# A nanobody against a putative Hymenobacteraceae endonuclease

A methionine in a loop just past a helix marked the binding site on this target, a putative endonuclease from Hymenobacteraceae. Beside it ran a tyrosine-rich strand, and the starting nanobody laid its CDR3 across both.

Target sequence: MQTQDAHYYVYIFGDKPREDVEIGIAGNLQQHVLQHKSPQTSQVAPLQKAKLVYYEHYAASEEAQTREQQIKGGGMDSAYNLIESMNPNWLDLSDTLED

Starting nanobody: EVQLVESGGGVVQPGGSLRLSCAASGFTFSDYTMYWYRQAAGIERELIASIIGSGFPVYVKSVKGRFTISRDNSENTMYLQMNSLRAEDTGLYYCAKPDEPHPHAPFVANPPLGYWGQGTLVTVSS

Co-folded model of the target and the binder:
Amino acid sequence: MQTQDAHYYVYIFGDKPREDVEIGIAGNLQQHVLQHKSPQTSQVAPLQKAKLVYYEHYAASEEAQTREQQIKGGGMDSAYNLIESMNPNWLDLSDTLED
Amino acid sequence: EVQLVESGGGVVQPGGSLRLSCAASGFTFSDYTMYWYRQAAGIERELIASIIGSGFPVYVKSVKGRFTISRDNSENTMYLQMNSLRAEDTGLYYCAKPDEPHPHAPFVANPPLGYWGQGTLVTVSS
Repeated sequence: MQTQDAHYYVYIFGDKPREDVEIGIAGNLQQHVLQHKSPQTSQVAPLQKAKLVYYEHYAASEEAQTREQQIKGGGMDSAYNLIESMNPNWLDLSDTLED
Repeated sequence: EVQLVESGGGVVQPGGSLRLSCAASGFTFSDYTMYWYRQAAGIERELIASIIGSGFPVYVKSVKGRFTISRDNSENTMYLQMNSLRAEDTGLYYCAKPDEPHPHAPFVANPPLGYWGQGTLVTVSS
């Protein structure tokens, strides 16, 4: 009971390079990806931010929360640079999450 | 100097198993996400699995459920256990290290992976 695999993901969703992004935390990133790709669960902008362009994994929620705030607090240029350090062409990474 | 040395490749029949090793030196191994790539003849290298410093793995679709990546940070070694091998798994298998430490980000879509081993050959044939 006390020992479980804990999964917290700090994600960035986007579309075209260096356009608006959504930064957040998910415990089930695959399910969260499905939400971003479904027009019926999304309002105005989410279809334009349907690609998972960056993510990090943490075993503790507090670490993920700290990291999310750090990324948000660094501004959009800092987030773009972070994405491009690992994913310079802003490819959709959702295929790396299968299952 | 950074060195990555793969070993464990060989010839196996379809359905067989192999365990690859990547011995690393010249850097603080636990600070880096590490990667396995493979290359079939005449095509570009493809990512197959990665593992962040804490040991959390990510796999591409074609190997998930069949391959297991792991690391032993005390021995500066990464492993790839390959089960249920198929003919399309044939290729040269490389370990790779990124230029920058990204200990929590398990993917690379276009490298700056500046350091590669020489590769170990895996052949799956009857």

All structures and outcomes here were model predictions, and experiments might show different effects on binding. Numbering is sequential along each chain and follows no antibody scheme.

In the starting CDR3, H102, F107 and A109 surrounded that methionine, target M86, while H104 paired its backbone with target H57. In CDR2, I52 and F56 leaned on the same histidine, and framework K61 formed a salt bridge with target E98. Each variant was built on the best design so far, the reference, and compared with it. All substitutions were in the binder.

## P106V

The predicted affinity with P106V trailed that of the reference. This CDR3 proline had rested against target Y55. Valine, which has the amide hydrogen that proline lacks, added a backbone hydrogen bond to Y55 and touched target E56 and H57. However, binder K64 lost its packing against target E98, as did A109 against target N87. Those losses, or a less rigid loop, may have outweighed the new bond.

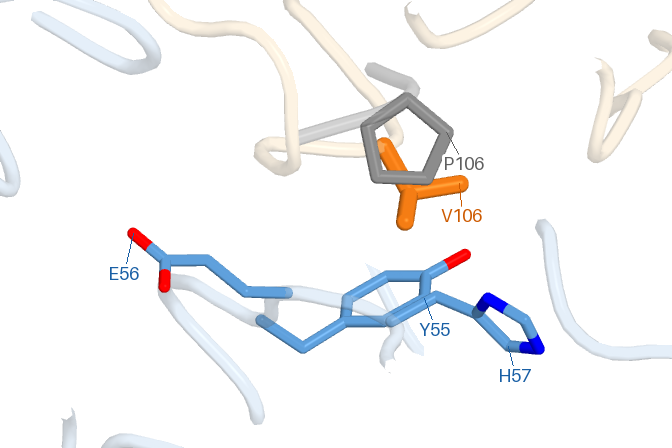
P106V, with the old side chain in gray, the new one in orange, and target Y55, E56 and H57 in blue. Dashes in these pictures mark polar contacts in a single prediction; a bond that most other predictions lack is treated as absent in the text.

## F56I, H102L and F107W

Put simply, F56I, H102L and F107W made the modelled binder stick less tightly. In CDR2, isoleucine kept target H57 but gave up H7 and Y9. In CDR3, leucine only grazed target M86, and tryptophan left target Y54, Y55 and M86 to lie against N87, L93 and T96 as the binder shifted. The larger ring may not have fitted, though its effect could not be separated from the others.

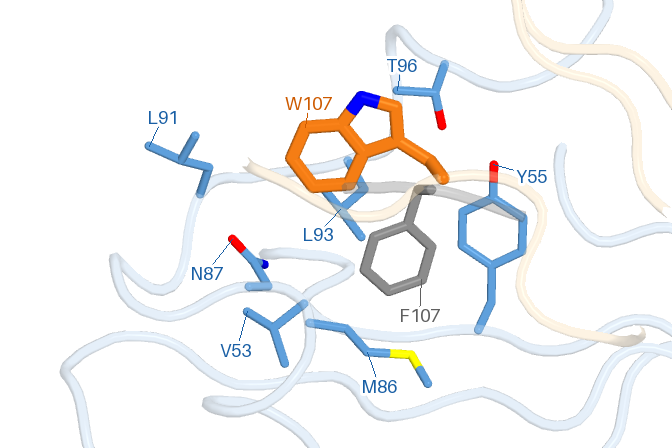
F107W among target Y55, M86, N87, L93 and T96.

## A105M

A105M greatly weakened predicted binding. The CDR3 alanine had sat against target Y54, and with methionine there the binder could not be placed reliably. The likely reading was that the space suited a methyl group and little more.

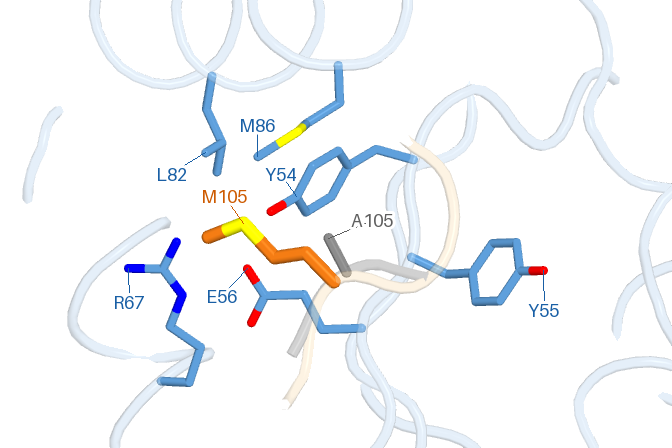
A105M with target Y54, Y55, E56 and M86.

## P111Q

Carrying P111Q, the binder was expected to attach more firmly. This CDR3 proline had made no lasting contact, whereas glutamine reached target M86. Its longer side chain may have helped cover the methionine, or removing the ring may have relaxed the backbone. This variant became the reference.

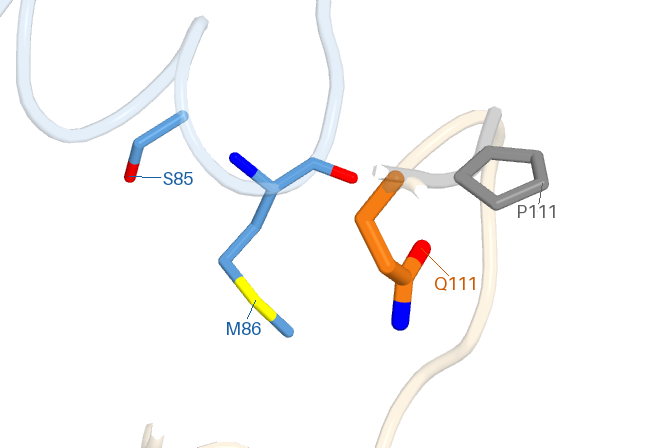
P111Q beside target S85 and M86.

## H104V

Given H104V, computed binding dropped. Like the CDR3 histidine, valine touched target E56 and Y58 and kept the backbone hydrogen bond with H57. The only loss was between binder N110 and target P88, so the contacts explained little. The reference kept its histidine.

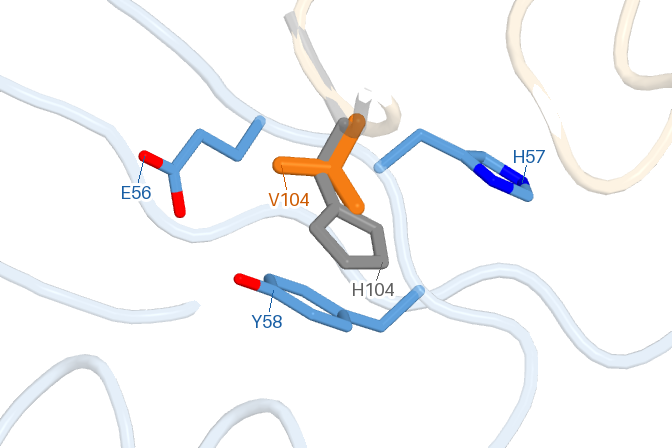
H104V with target E56, H57 and Y58.

## I52L, Y59T and H102D

The predicted affinity conferred by I52L, Y59T and H102D fell far short of the reference's. In CDR2, I52 had leaned on target H57 and Y59 had brushed target E98, while H102 in CDR3 had covered target M86. No convincing complex emerged for the variant. A carboxylate beside a hydrophobic methionine was a plausible cost, but any of the three substitutions could have contributed.

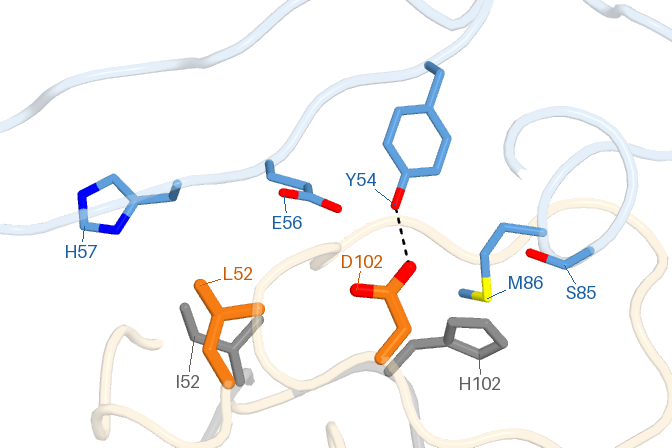
H102D and I52L with target Y54, H57, S85 and M86.

## V58L

V58L made the binder stick more tightly in the model. This CDR2 valine had scarcely reached target T96. Leucine, one carbon longer, settled against it, and binder F107 gained contact with the same threonine. The extra reach probably filled a gap between the two CDRs and the target, and the substitution was carried forward.

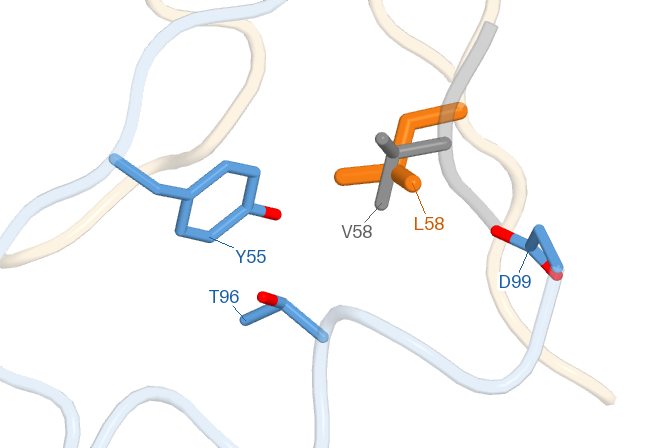
V58L with target Y55, T96 and D99.

## I52Y, A105F and A109L

Together, I52Y, A105F and A109L sharply weakened predicted binding. Binder I52 had contacted target H57, A109 had contacted target N87, and A105 had lightly touched target Y54, Y55, E56 and M86. With all three enlarged, the binder had no dependable placement. Crowding at position 105 would agree with A105M, although this variant did not isolate it.

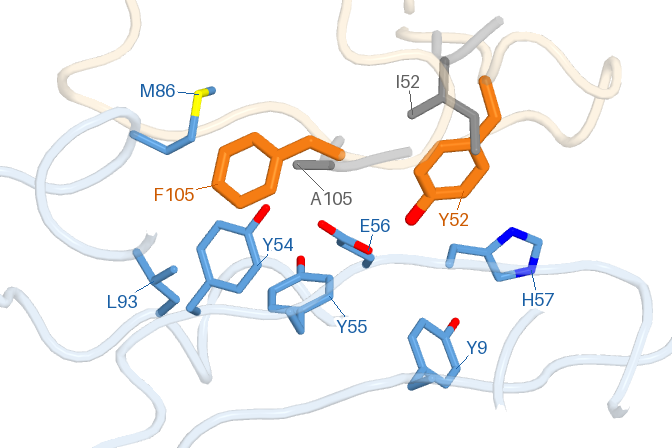
A105F and I52Y with target Y9, Y54, Y55, H57 and M86.

## G53S, F56Y and L113Y

Carrying G53S, F56Y and L113Y, the binder was predicted to attach about as firmly as before. Positions 53 in CDR2 and 113 in CDR3 made no persistent contact either way. Tyrosine at 56 kept the phenylalanine's contacts with target H7 and H57, adding packing and a hydrogen bond to Y9. That bond may merely have replaced one to water. The reference was unchanged.

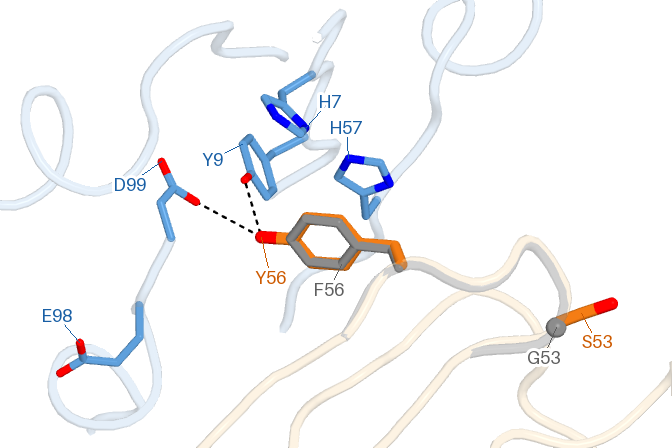
F56Y and G53S with target H7, Y9 and H57.

## I52Y, H102L and N110Q

With I52Y, H102L and N110Q, computed binding dropped steeply. In the reference, binder I52 met target H57, H102 lay on target M86 and hydrogen-bonded to S85, and N110 in CDR3 touched target P88. The variant's placement was too uncertain to read new contacts. Tyrosine at 52 had now accompanied two large losses, which made its bulk suspect without proving it responsible.

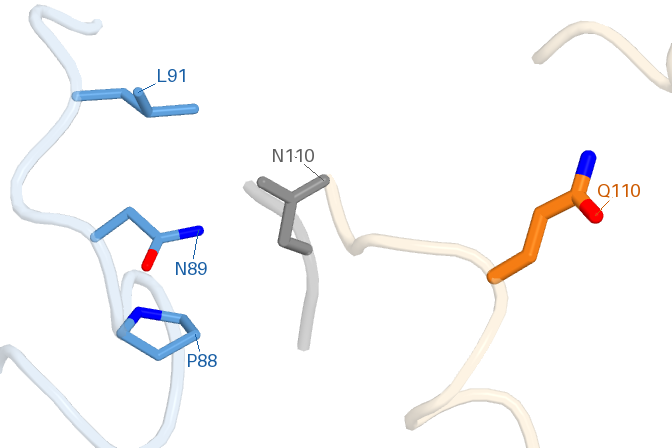
N110Q near target P88, N89 and L91, with the variant superimposed on the earlier design's pose.

## H102L, V108P and A109P

The predicted affinity conferred by H102L, V108P and A109P, all in CDR3, exceeded that of the reference. Leucine gave up the histidine's hydrogen bond to target S85 but lay against both L82 and M86, a good hydrophobic match. P108 skimmed M86 where valine had made no regular contact, and position 109 moved from target N87 onto M86.

The neighbours adjusted too. Binder N110 gained a backbone hydrogen bond with target M86, H104 gained another bond to the target H57 backbone, and E100 met target S85, while Q111 left M86. The prolines may have stiffened the loop in a suitable shape. No substitution could take sole credit, and H102L had also appeared in two poorer variants. All three entered the reference.

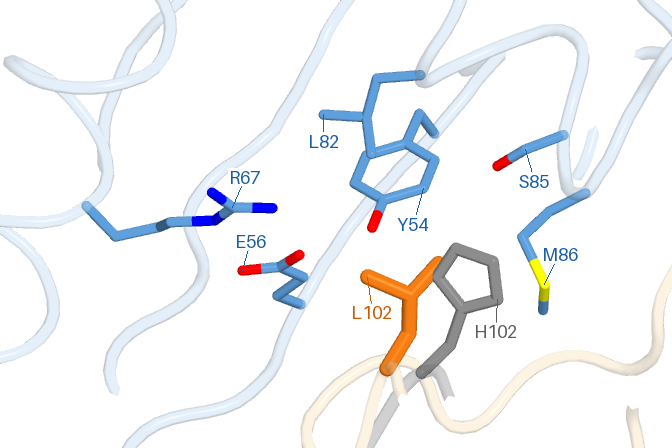
H102L with target Y54, L82, S85 and M86.

## F56E, Y59N and L102Y

In short, F56E, Y59N and L102Y made the modelled binder stick far less tightly. Glutamate kept target H57 but lost H7, while asparagine, like the tyrosine before it, hardly touched target E98. Tyrosine at 102 kept target M86 but lost L82, and binder L58 came off target T96. Thinner hydrophobic packing and the new charge were both possible causes.

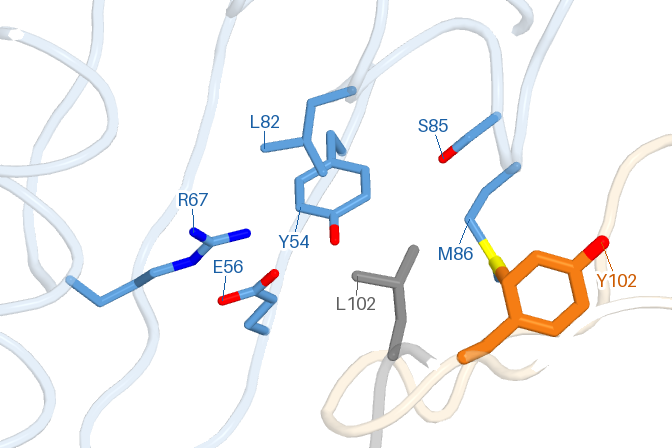
L102Y with target Y54, L82, S85 and M86.

## F107L

F107L severely weakened predicted binding. This CDR3 phenylalanine had bridged target Y54, Y55, M86, L93 and T96, of which leucine retained only L93. The binder shifted and picked up contacts elsewhere, but its E100, L102 and H104 lost target S85, L82 and E56, respectively. Hydrophobicity alone was apparently insufficient, and the broad, flat ring seemed to seat the whole loop.

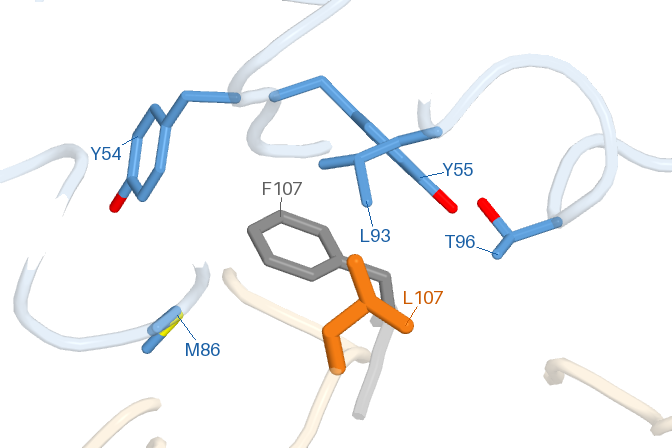
F107L among target Y54, Y55, M86, L93 and T96.

## F56H

Carrying F56H, the binder was expected to attach with roughly equal firmness. Histidine held on to target H57 but not H7, and binder Q111 lost a hydrogen bond to the target S85 backbone. This CDR2 position seemed to tolerate a smaller, more polar ring, so losing H7 was unlikely to explain the F56E variant by itself. Phenylalanine stayed in the reference.

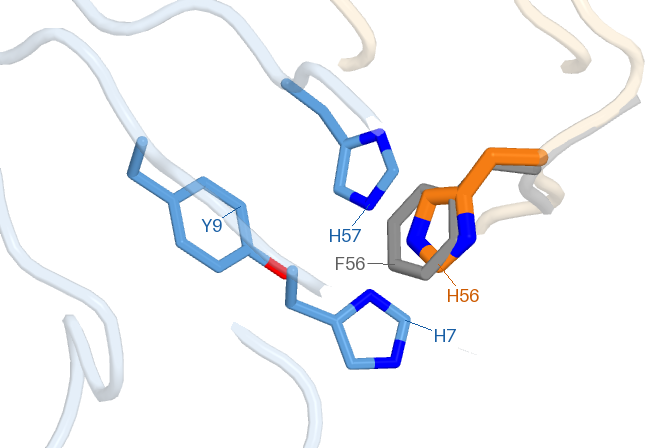
F56H with target H7, Y9 and H57.

## A105Y

Given A105Y, predicted binding fell a long way. The CDR3 alanine had been just within reach of target Y54, Y55, E56 and M86, and tyrosine left no trustworthy arrangement of the complex. Taken with A105M, this suggested that the light contacts marked a cramped space.

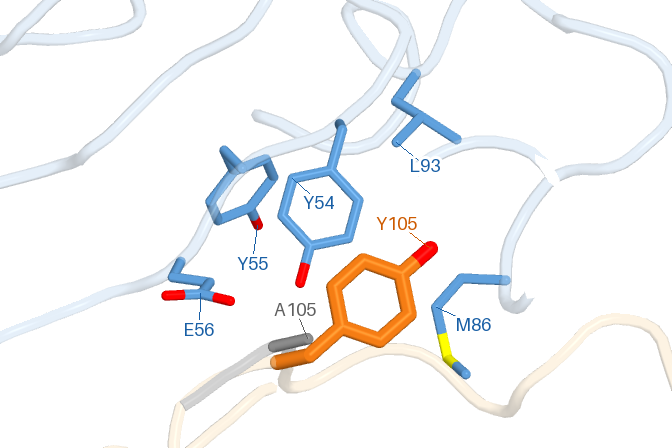
A105Y with target Y54, Y55, E56 and M86.

## N110P

The computed affinity with N110P lagged far behind that of the reference. This CDR3 asparagine had hydrogen-bonded to target N87, nestled against N87 and L91, and paired its backbone with M86. Proline, with neither a backbone amide hydrogen nor a polar side chain, simply rested on M86.

Binder A105 and P108 gained contacts, but L58 lost target T96, E100 lost target S85, and H104 lost its extra bond to target H57. The added packing apparently could not replace the missing interactions.

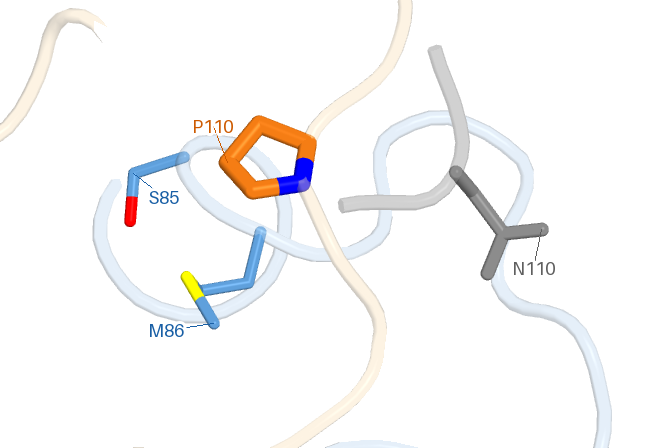
N110P beside target S85 and M86, with the old binder superimposed on the new pose.

## The resulting design

The best design overall carried V58L, H102L, V108P, A109P and P111Q. It was predicted to bind far better than the starting nanobody, through a confidently modelled interface.

Final sequence: EVQLVESGGGVVQPGGSLRLSCAASGFTFSDYTMYWYRQAAGIERELIASIIGSGFPLYVKSVKGRFTISRDNSENTMYLQMNSLRAEDTGLYYCAKPDEPLPHAPFPPNQPLGYWGQGTLVTVSS

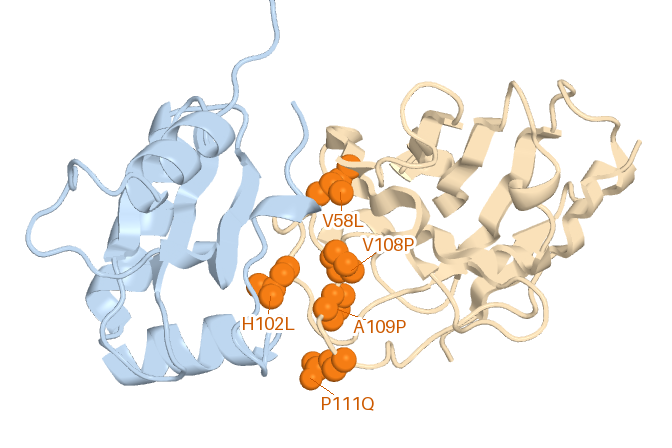
The whole final complex, with the target in pale blue, the binder in pale orange, and side chains that differ from the start as orange spheres.

## What this target wants from a binder

The predictions favored a CDR3 that surrounded target M86 with hydrophobic groups and hydrogen-bonded to the nearby backbone. Binder F107 supplied the central ring, H104 paired with target H57, and N110 bonded to target M86 and N87. Leucine at 102 and prolines at 108 and 109 were favored as a set. Glutamine was preferred at 111, where it ended up against target P88 and bonded to the S85 backbone.

In CDR2, the models favored leucine at 58 to reach target T96 and accepted several rings at 56. I52 stayed against target H57, and its replacements appeared only in much poorer combinations.

The predictions argued against bulk at binder position 105, leucine at 107, proline at 110, and valine at 104 or 106. Tryptophan at 107, tyrosine at 102, and acidic side chains at 56 or 102 also looked unfavorable, though each was tested only alongside other substitutions.